The target is a GIY-YIG nuclease family protein.

Target sequence: MKGIYVLIILVDKNIDVNVGALGKISFKKGLYAYVGSAQNNLEKRVKRHFKKHKRSFWHIDYLLLKTHVKIVKVFYKDAGKAEECRVAEELNRKGAPITGFGSSDCKCKSHLIRIKDYWFLKESMEEMNS

Starting minibinder: QYVTKDDLKDMRLDIQEKKAALEKARREARELGTPESIARFAFVEENYNHAQGDEKSLEAAFAEQEARAAATGQSQ

Computed backbone of the complex, before any changes:
Amino acid sequence: MKGIYVLIILVDKNIDVNVGALGKISFKKGLYAYVGSAQNNLEKRVKRHFKKHKRSFWHIDYLLLKTHVKIVKVFYKDAGKAEECRVAEELNRKGAPITGFGSSDCKCKSHLIRIKDYWFLKESMEEMNS
Amino acid sequence: QYVTKDDLKDMRLDIQEKKAALEKARREARELGTPESIARFAFVEENYNHAQGDEKSLEAAFAEQEARAAATGQSQ
Repeated sequence: MKGIYVLIILVDKNIDVNVGALGKISFKKGLYAYVGSAQNNLEKRVKRHFKKHKRSFWHIDYLLLKTHVKIVKVFYKDAGKAEECRVAEELNRKGAPITGFGSSDCKCKSHLIRIKDYWFLKESMEEMNS
Repeated sequence: QYVTKDDLKDMRLDIQEKKAALEKARREARELGTPESIARFAFVEENYNHAQGDEKSLEAAFAEQEARAAATGQSQ
């Protein structure tokens, strides 16, 4: 399917990551939300996010390949770019954005946000089994 | 193993989006001329260039995977 998704990511200690053109970024221990969209196949895109043996392409790949980083939940929605931007904007207001991360057509500061919780996503998005 | 055909298709579509965003940012920088619009153009341009470089590297990795499979009589 095509759609948008949110990865809930646990960073279990303070780490530094070289994120492509963004350079070195310090990540505090905590919970993060990443907002993306898939135009080809959402399920395959998300499955690739779980792989630990791959070459990086998206900014998020550089973070997810670190040993202290894991995806703990995935939300998705059959929706397009406008909804991706809306969800990212809401997360930017609710949390602490990693400025410039995920570079997209959206006007928000970031598509990766340090968050306290994610229960509000359960009300507007579907949780991916598996 | 590092990359599949579906991965490359997905990445090429993403690069097409980035190219459209770059062209928009270029127009805005030209029309507005503000420090903010010029900085955004530079930022979007750098991200696009990096994504192109990464995709090119992944195409080479895929070609290498195919060549290795052909040399062993196996396909991936």

All structures and outcomes here are predictions, with no measurements of binding behind them.

## Trial 1: Glu55Leu

What happens when Glu55, in the binder's second helix, becomes leucine?

The design ranks higher and becomes the running best. Both side chains only graze target Phe57, but leucine may be a better neighbour for an aromatic ring than a charged group is. Elsewhere, binder Arg40 gains a hydrogen bond to the backbone of target Ser103, binder Asn47 gains one to target His59, and binder Phe43 settles against target Ser104.

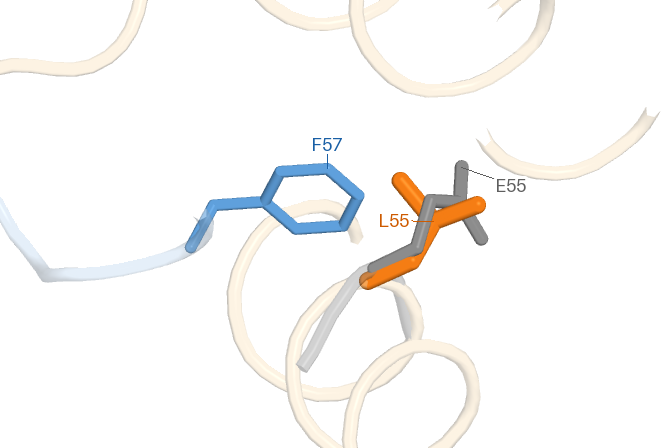
Glu55Leu, with the old side chain in gray, the new one in orange and target Phe57 in blue. These views use one predicted model apiece and draw its polar contacts as dashes; a bond that most other predictions lack is treated as absent in the text.

## Trial 2: Ala21Asn

Does Ala21Asn, in the binder's first helix, make a difference?

The ranking is about the same, so alanine stays. Alanine rests against target Asp105, whereas asparagine hydrogen-bonds to it. The new bond may only repay the cost of taking those polar groups out of water.

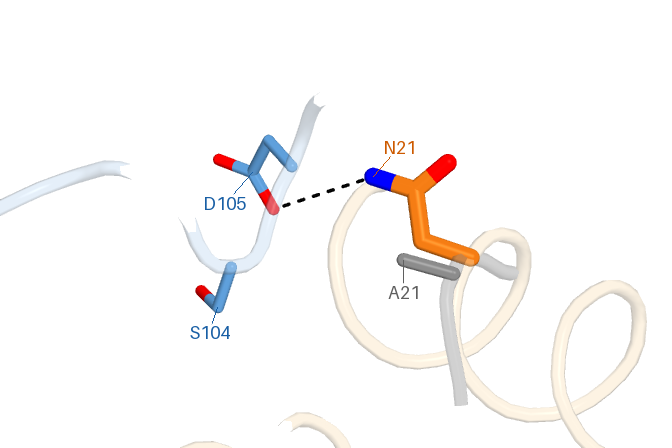
Ala21Asn beside target Ser104 and Asp105.

## Trial 3: Lys18Thr

How does the first helix take Lys18Thr?

The change is computed to be unfavorable and is dropped. Lysine brushes target Trp58 and Ser104, while the shorter threonine makes no lasting contact. Binder Asp14 gains a salt bridge to target Arg45 but leaves target Phe57, and binder Phe43 leaves target Ser104, so lysine may matter through its effect on other contacts.

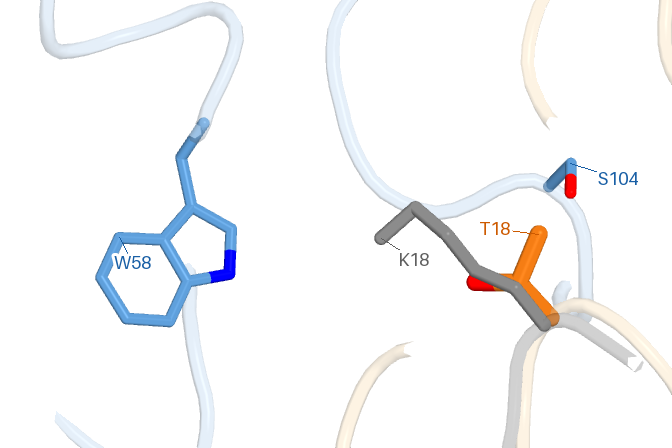
Lys18Thr with target Trp58 and Ser104.

## Trial 4: Asp14Asn

What if Asp14Asn removes a charge from the first helix?

The design ranks far lower, and aspartate stays. Asp14 lies against target Phe57 and Trp58 and hydrogen-bonds to the latter, despite the like charge of target Asp105 nearby. The variant cannot be placed reliably on the target, leaving no new contacts to read. Since asparagine is similar in size, the carboxylate itself is probably what counts.

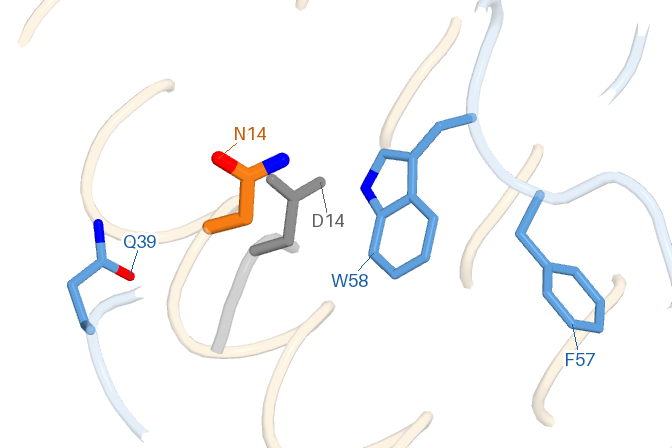
Asp14Asn with target Gln39, Phe57 and Trp58.

## Trial 5: Asp6Glu

What comes of lengthening an acid early in the first helix with Asp6Glu?

It ranks about level with the running best and is not kept. Aspartate forms a salt bridge with target Lys44. Glutamate still touches that lysine but hydrogen-bonds to target Asn40 instead, apparently an even trade.

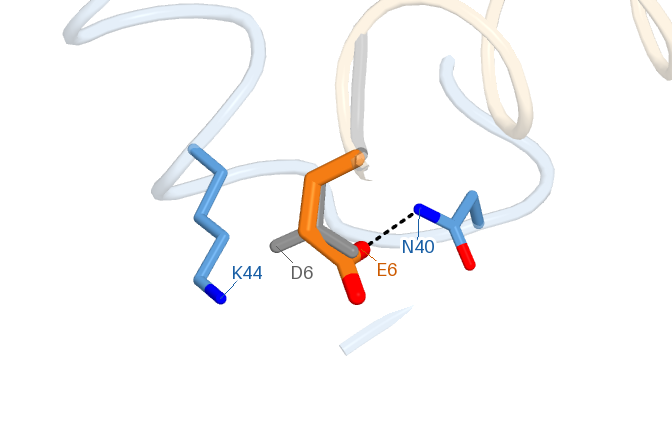
Asp6Glu near target Asn40 and Lys44.

## Trial 6: Asp14Glu

And the same lengthening farther along, Asp14Glu?

This one ranks lower and is set aside. Glutamate keeps the charge and the packing against target Phe57 and Trp58, but loses the hydrogen bond to Trp58. Together with Asp14Asn, this suggests that the site favors a carboxylate at aspartate's shorter reach.

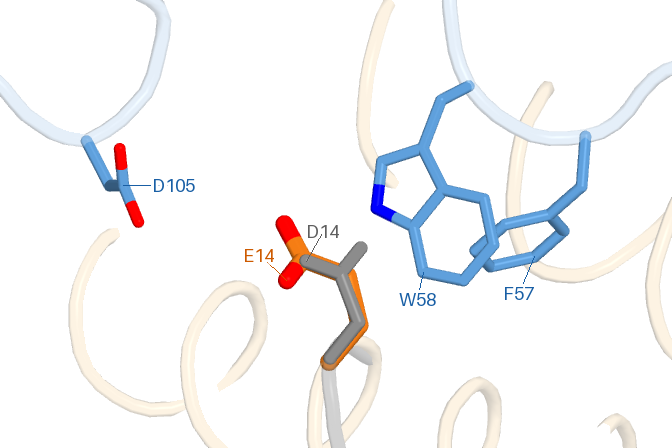
Asp14Glu with target Phe57, Trp58 and Asp105.

## Trial 7: His50Thr

How does His50Thr fare in the second helix?

The ranking hardly moves, and histidine remains. Its ring lies on target Gly20 and Ala21, while threonine only skims that alanine. This packing seems to contribute little.

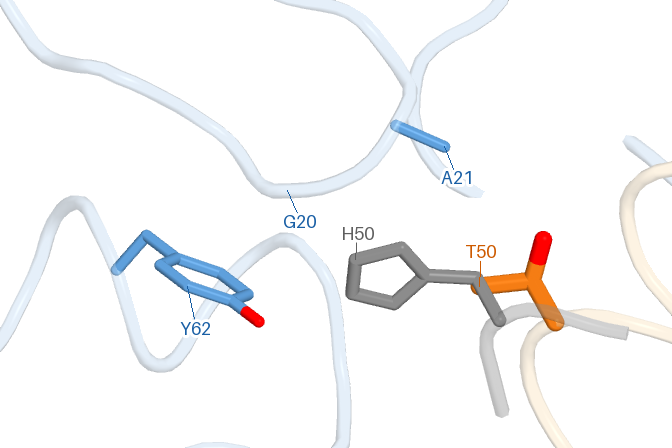
His50Thr with target Gly20, Ala21 and Tyr62.

## Trial 8: Leu55Ala

What does trimming the second helix's new leucine with Leu55Ala do?

The variant ranks lower, so leucine is retained. Both residues touch target Phe57 only lightly, so the direct contact does not explain the gap. Leucine's bulk may help seat the binder, since among other shifts binder Met11 parts from target Trp58, and binder Tyr2 from target His53.

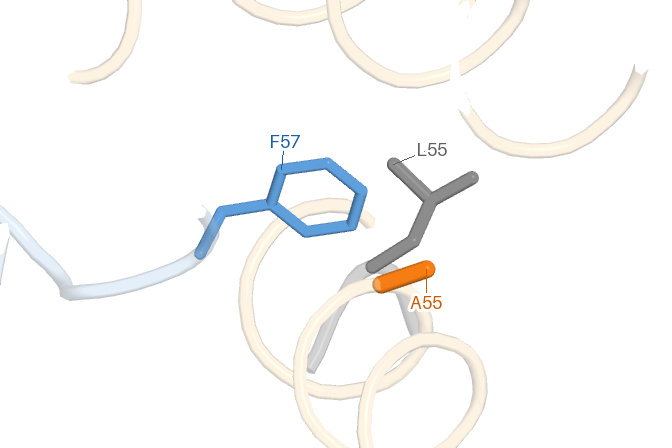
Leu55Ala beside target Phe57.

## Trial 9: Lys18Leu

How does a nonpolar replacement in the first helix, Lys18Leu, compare?

It ranks below the running best and is discarded. Leucine loses lysine's light contacts with target Trp58 and Ser104. As with threonine, binder Asp14 exchanges target Phe57 for Arg45, and binder Phe43 comes off target Ser104. That two different replacements act alike points to lysine's length or positive charge.

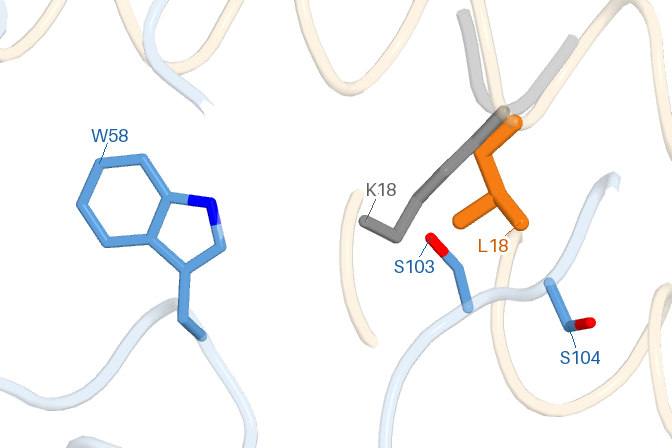
Lys18Leu with target Trp58, Ser103 and Ser104.

## Trial 10: Asn47Asp

What follows when Asn47Asp adds a negative charge to the second helix?

The change is computed to be strongly unfavorable, and asparagine stays. Both residues hydrogen-bond to target His59, but only asparagine also packs against target Ser104. A likely cost is holding a charge, partly shielded from water, where a neutral amide already supplies the bond.

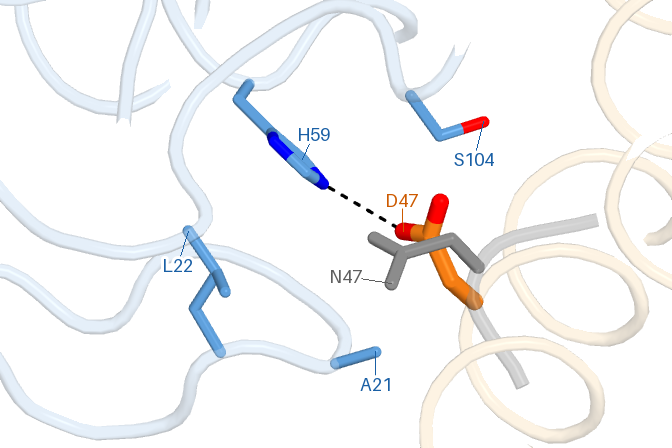
Asn47Asp among target Ala21, Leu22, His59 and Ser104.

## Trial 11: Gln1Val

Does Gln1Val, in the binder's opening loop, shift the ranking?

It is essentially neutral and is not carried forward. Glutamine has no settled partner and valine just reaches target His53, so this position appears peripheral.

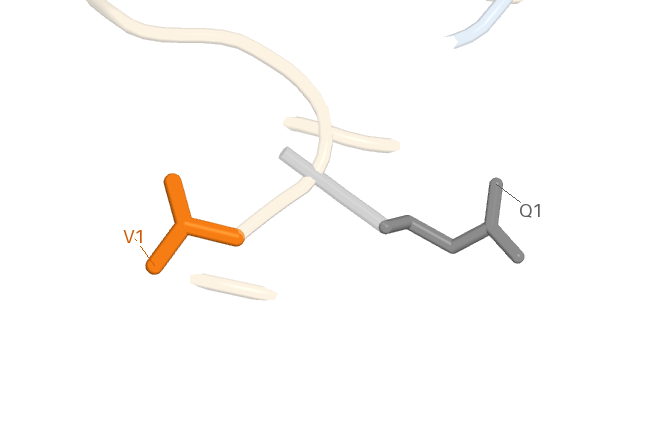
Gln1Val, with the old binder laid onto the new pose and no target residue close enough to draw.

## Trial 12: Glu46Asp

What about shortening an acid in the second helix with Glu46Asp?

The two designs rank about equally, leaving the running best unchanged. Glutamate leans on target Ala21, which aspartate scarcely meets. That loosening seems to cost little.

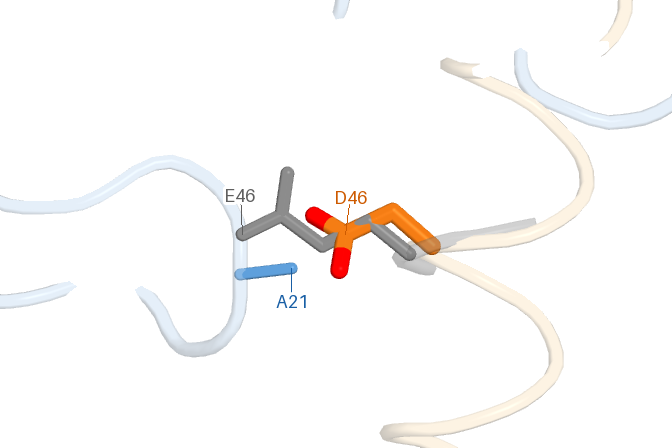
Glu46Asp next to target Ala21.

## Trial 13: Asp10Ala and Asp14Asn

How do Asp10Ala and Asp14Asn fare together in the first helix?

The pair ranks far lower, and neither is kept. In the running best, Asp10 forms a salt bridge with target Arg45 and touches target Asn40 and Trp58, while Asp14 hydrogen-bonds to that tryptophan. The variant yields no dependable model of the complex. Asp14Asn alone already causes a large drop, so the effect of Asp10Ala cannot be separated.

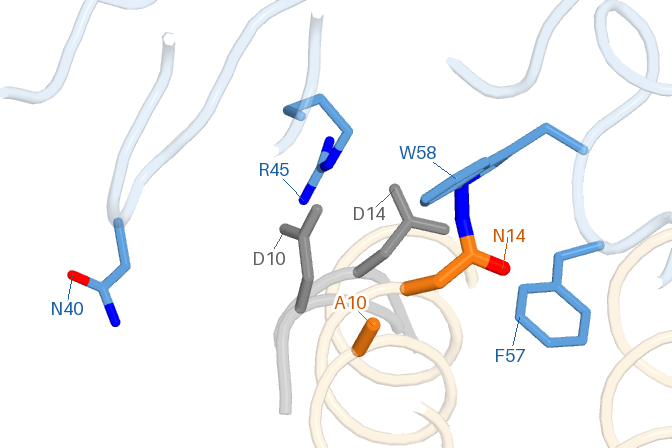
Asp10Ala and Asp14Asn with target Asn40, Arg45, Phe57 and Trp58.

## Trial 14: Leu58Asn

What if Leu58Asn puts a polar side chain late in the second helix?

The change is computed to be favorable and joins Leu55 in the running best. Leucine at 58 packs against target Arg55 and Phe57, whereas asparagine hydrogen-bonds to the backbone of target Ser56. Binder Leu55 now rests fully on target Phe57, and binder Ala61 on target Arg55. The gain may come from adding a bond to this loop while neighbours take over the packing.

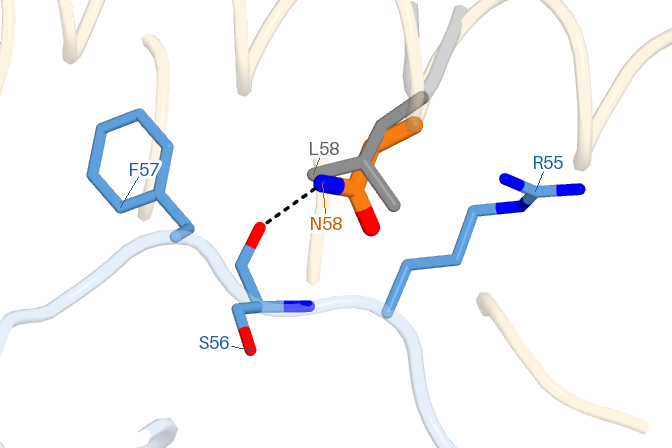
Leu58Asn alongside target Arg55, Ser56 and Phe57.

## Trial 15: Lys18Phe and Asp54Pro

Where does one change in each helix, Lys18Phe with Asp54Pro, leave the design?

It ranks lower, and both are dropped. Phenylalanine grazes target Phe57 where lysine grazes target Ser104. Proline keeps aspartate's contact with target Phe57 but loses target Ser56 and the hydrogen bond to target Tyr62, and it may strain the helix. The shifts at binder Asp14 and Phe43 seen with other Lys18 replacements also recur, so either change could be responsible.

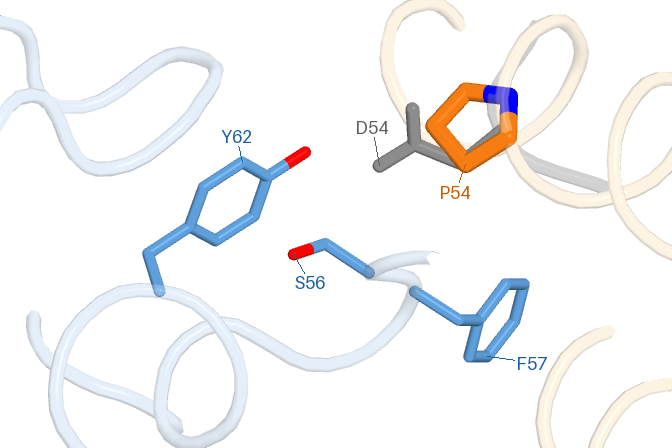
Asp54Pro with target Ser56, Phe57 and Tyr62.

## Trial 16: Tyr2Leu and Glu46Lys

What results from pairing Tyr2Leu in the opening loop with Glu46Lys in the second helix?

The design ranks higher, and both are kept. Tyrosine touches target His53, while leucine lies along target His53, Lys54 and Arg55. Lys46 preserves the packing against target Ala21 and adds a hydrogen bond to its backbone, which glutamate is poorly suited to donate. Either could help, and neither is tested alone.

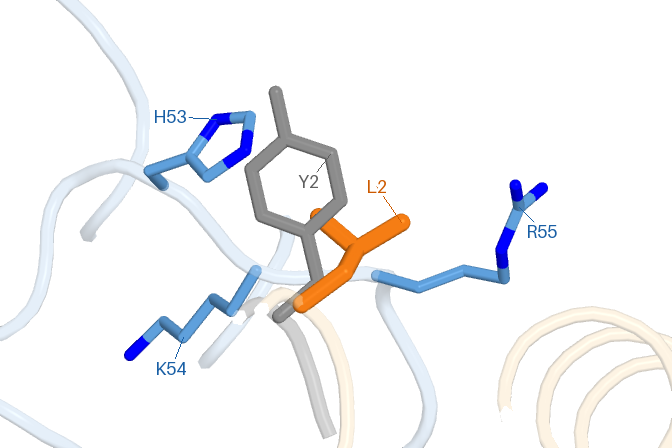
Tyr2Leu with target His53, Lys54 and Arg55.

## The overall picture

Which design ranks highest?

The one carrying Tyr2Leu, Glu46Lys, Glu55Leu and Leu58Asn, which ranks far higher than the start and has a confidently predicted interface.

Final sequence: QLVTKDDLKDMRLDIQEKKAALEKARREARELGTPESIARFAFVEKNYNHAQGDLKSNEAAFAEQEARAAATGQSQ

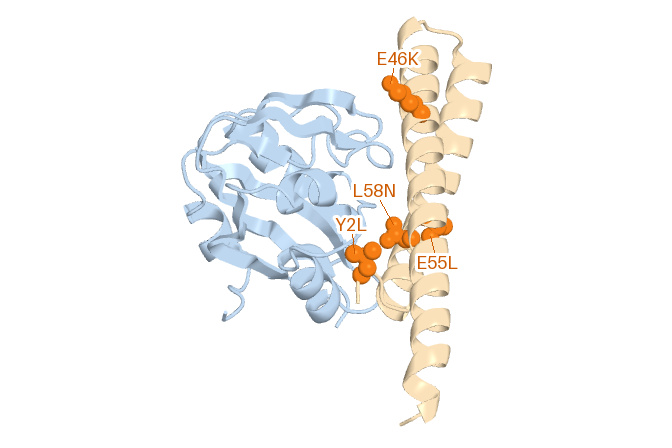
The final complex, with the target pale blue, the binder pale orange and side chains that differ from the start as orange spheres.

What does this target want from a binder?

The predictions favor two helices gathered around target Phe57 and Trp58. On the first, they prefer a short acid, Asp14, bonded to the tryptophan, and a long, positive Lys18. Binder Met11 and Ile15 add nonpolar packing, while Asp6, Asp7, Asp10 and Glu17 pair with target Lys44, Arg48, Arg45 and Lys81, though most of these contacts are not tested singly.

On the second helix, they favor neutral amides at 47 and 58, bonded to target His59 and the backbone of target Ser56, and a bulky nonpolar Leu55 beside target Phe57. Binder Leu2 and Lys46 are favored as a pair, and binder positions 1, 6, 21 and 50 tolerate the changes tried.

In the binder, the predictions argue against neutralizing or lengthening Asp14, making position 47 acidic, shrinking Leu55 or giving position 18 an uncharged side chain. Proline at 54 is also suspect, though it is tried only alongside another change.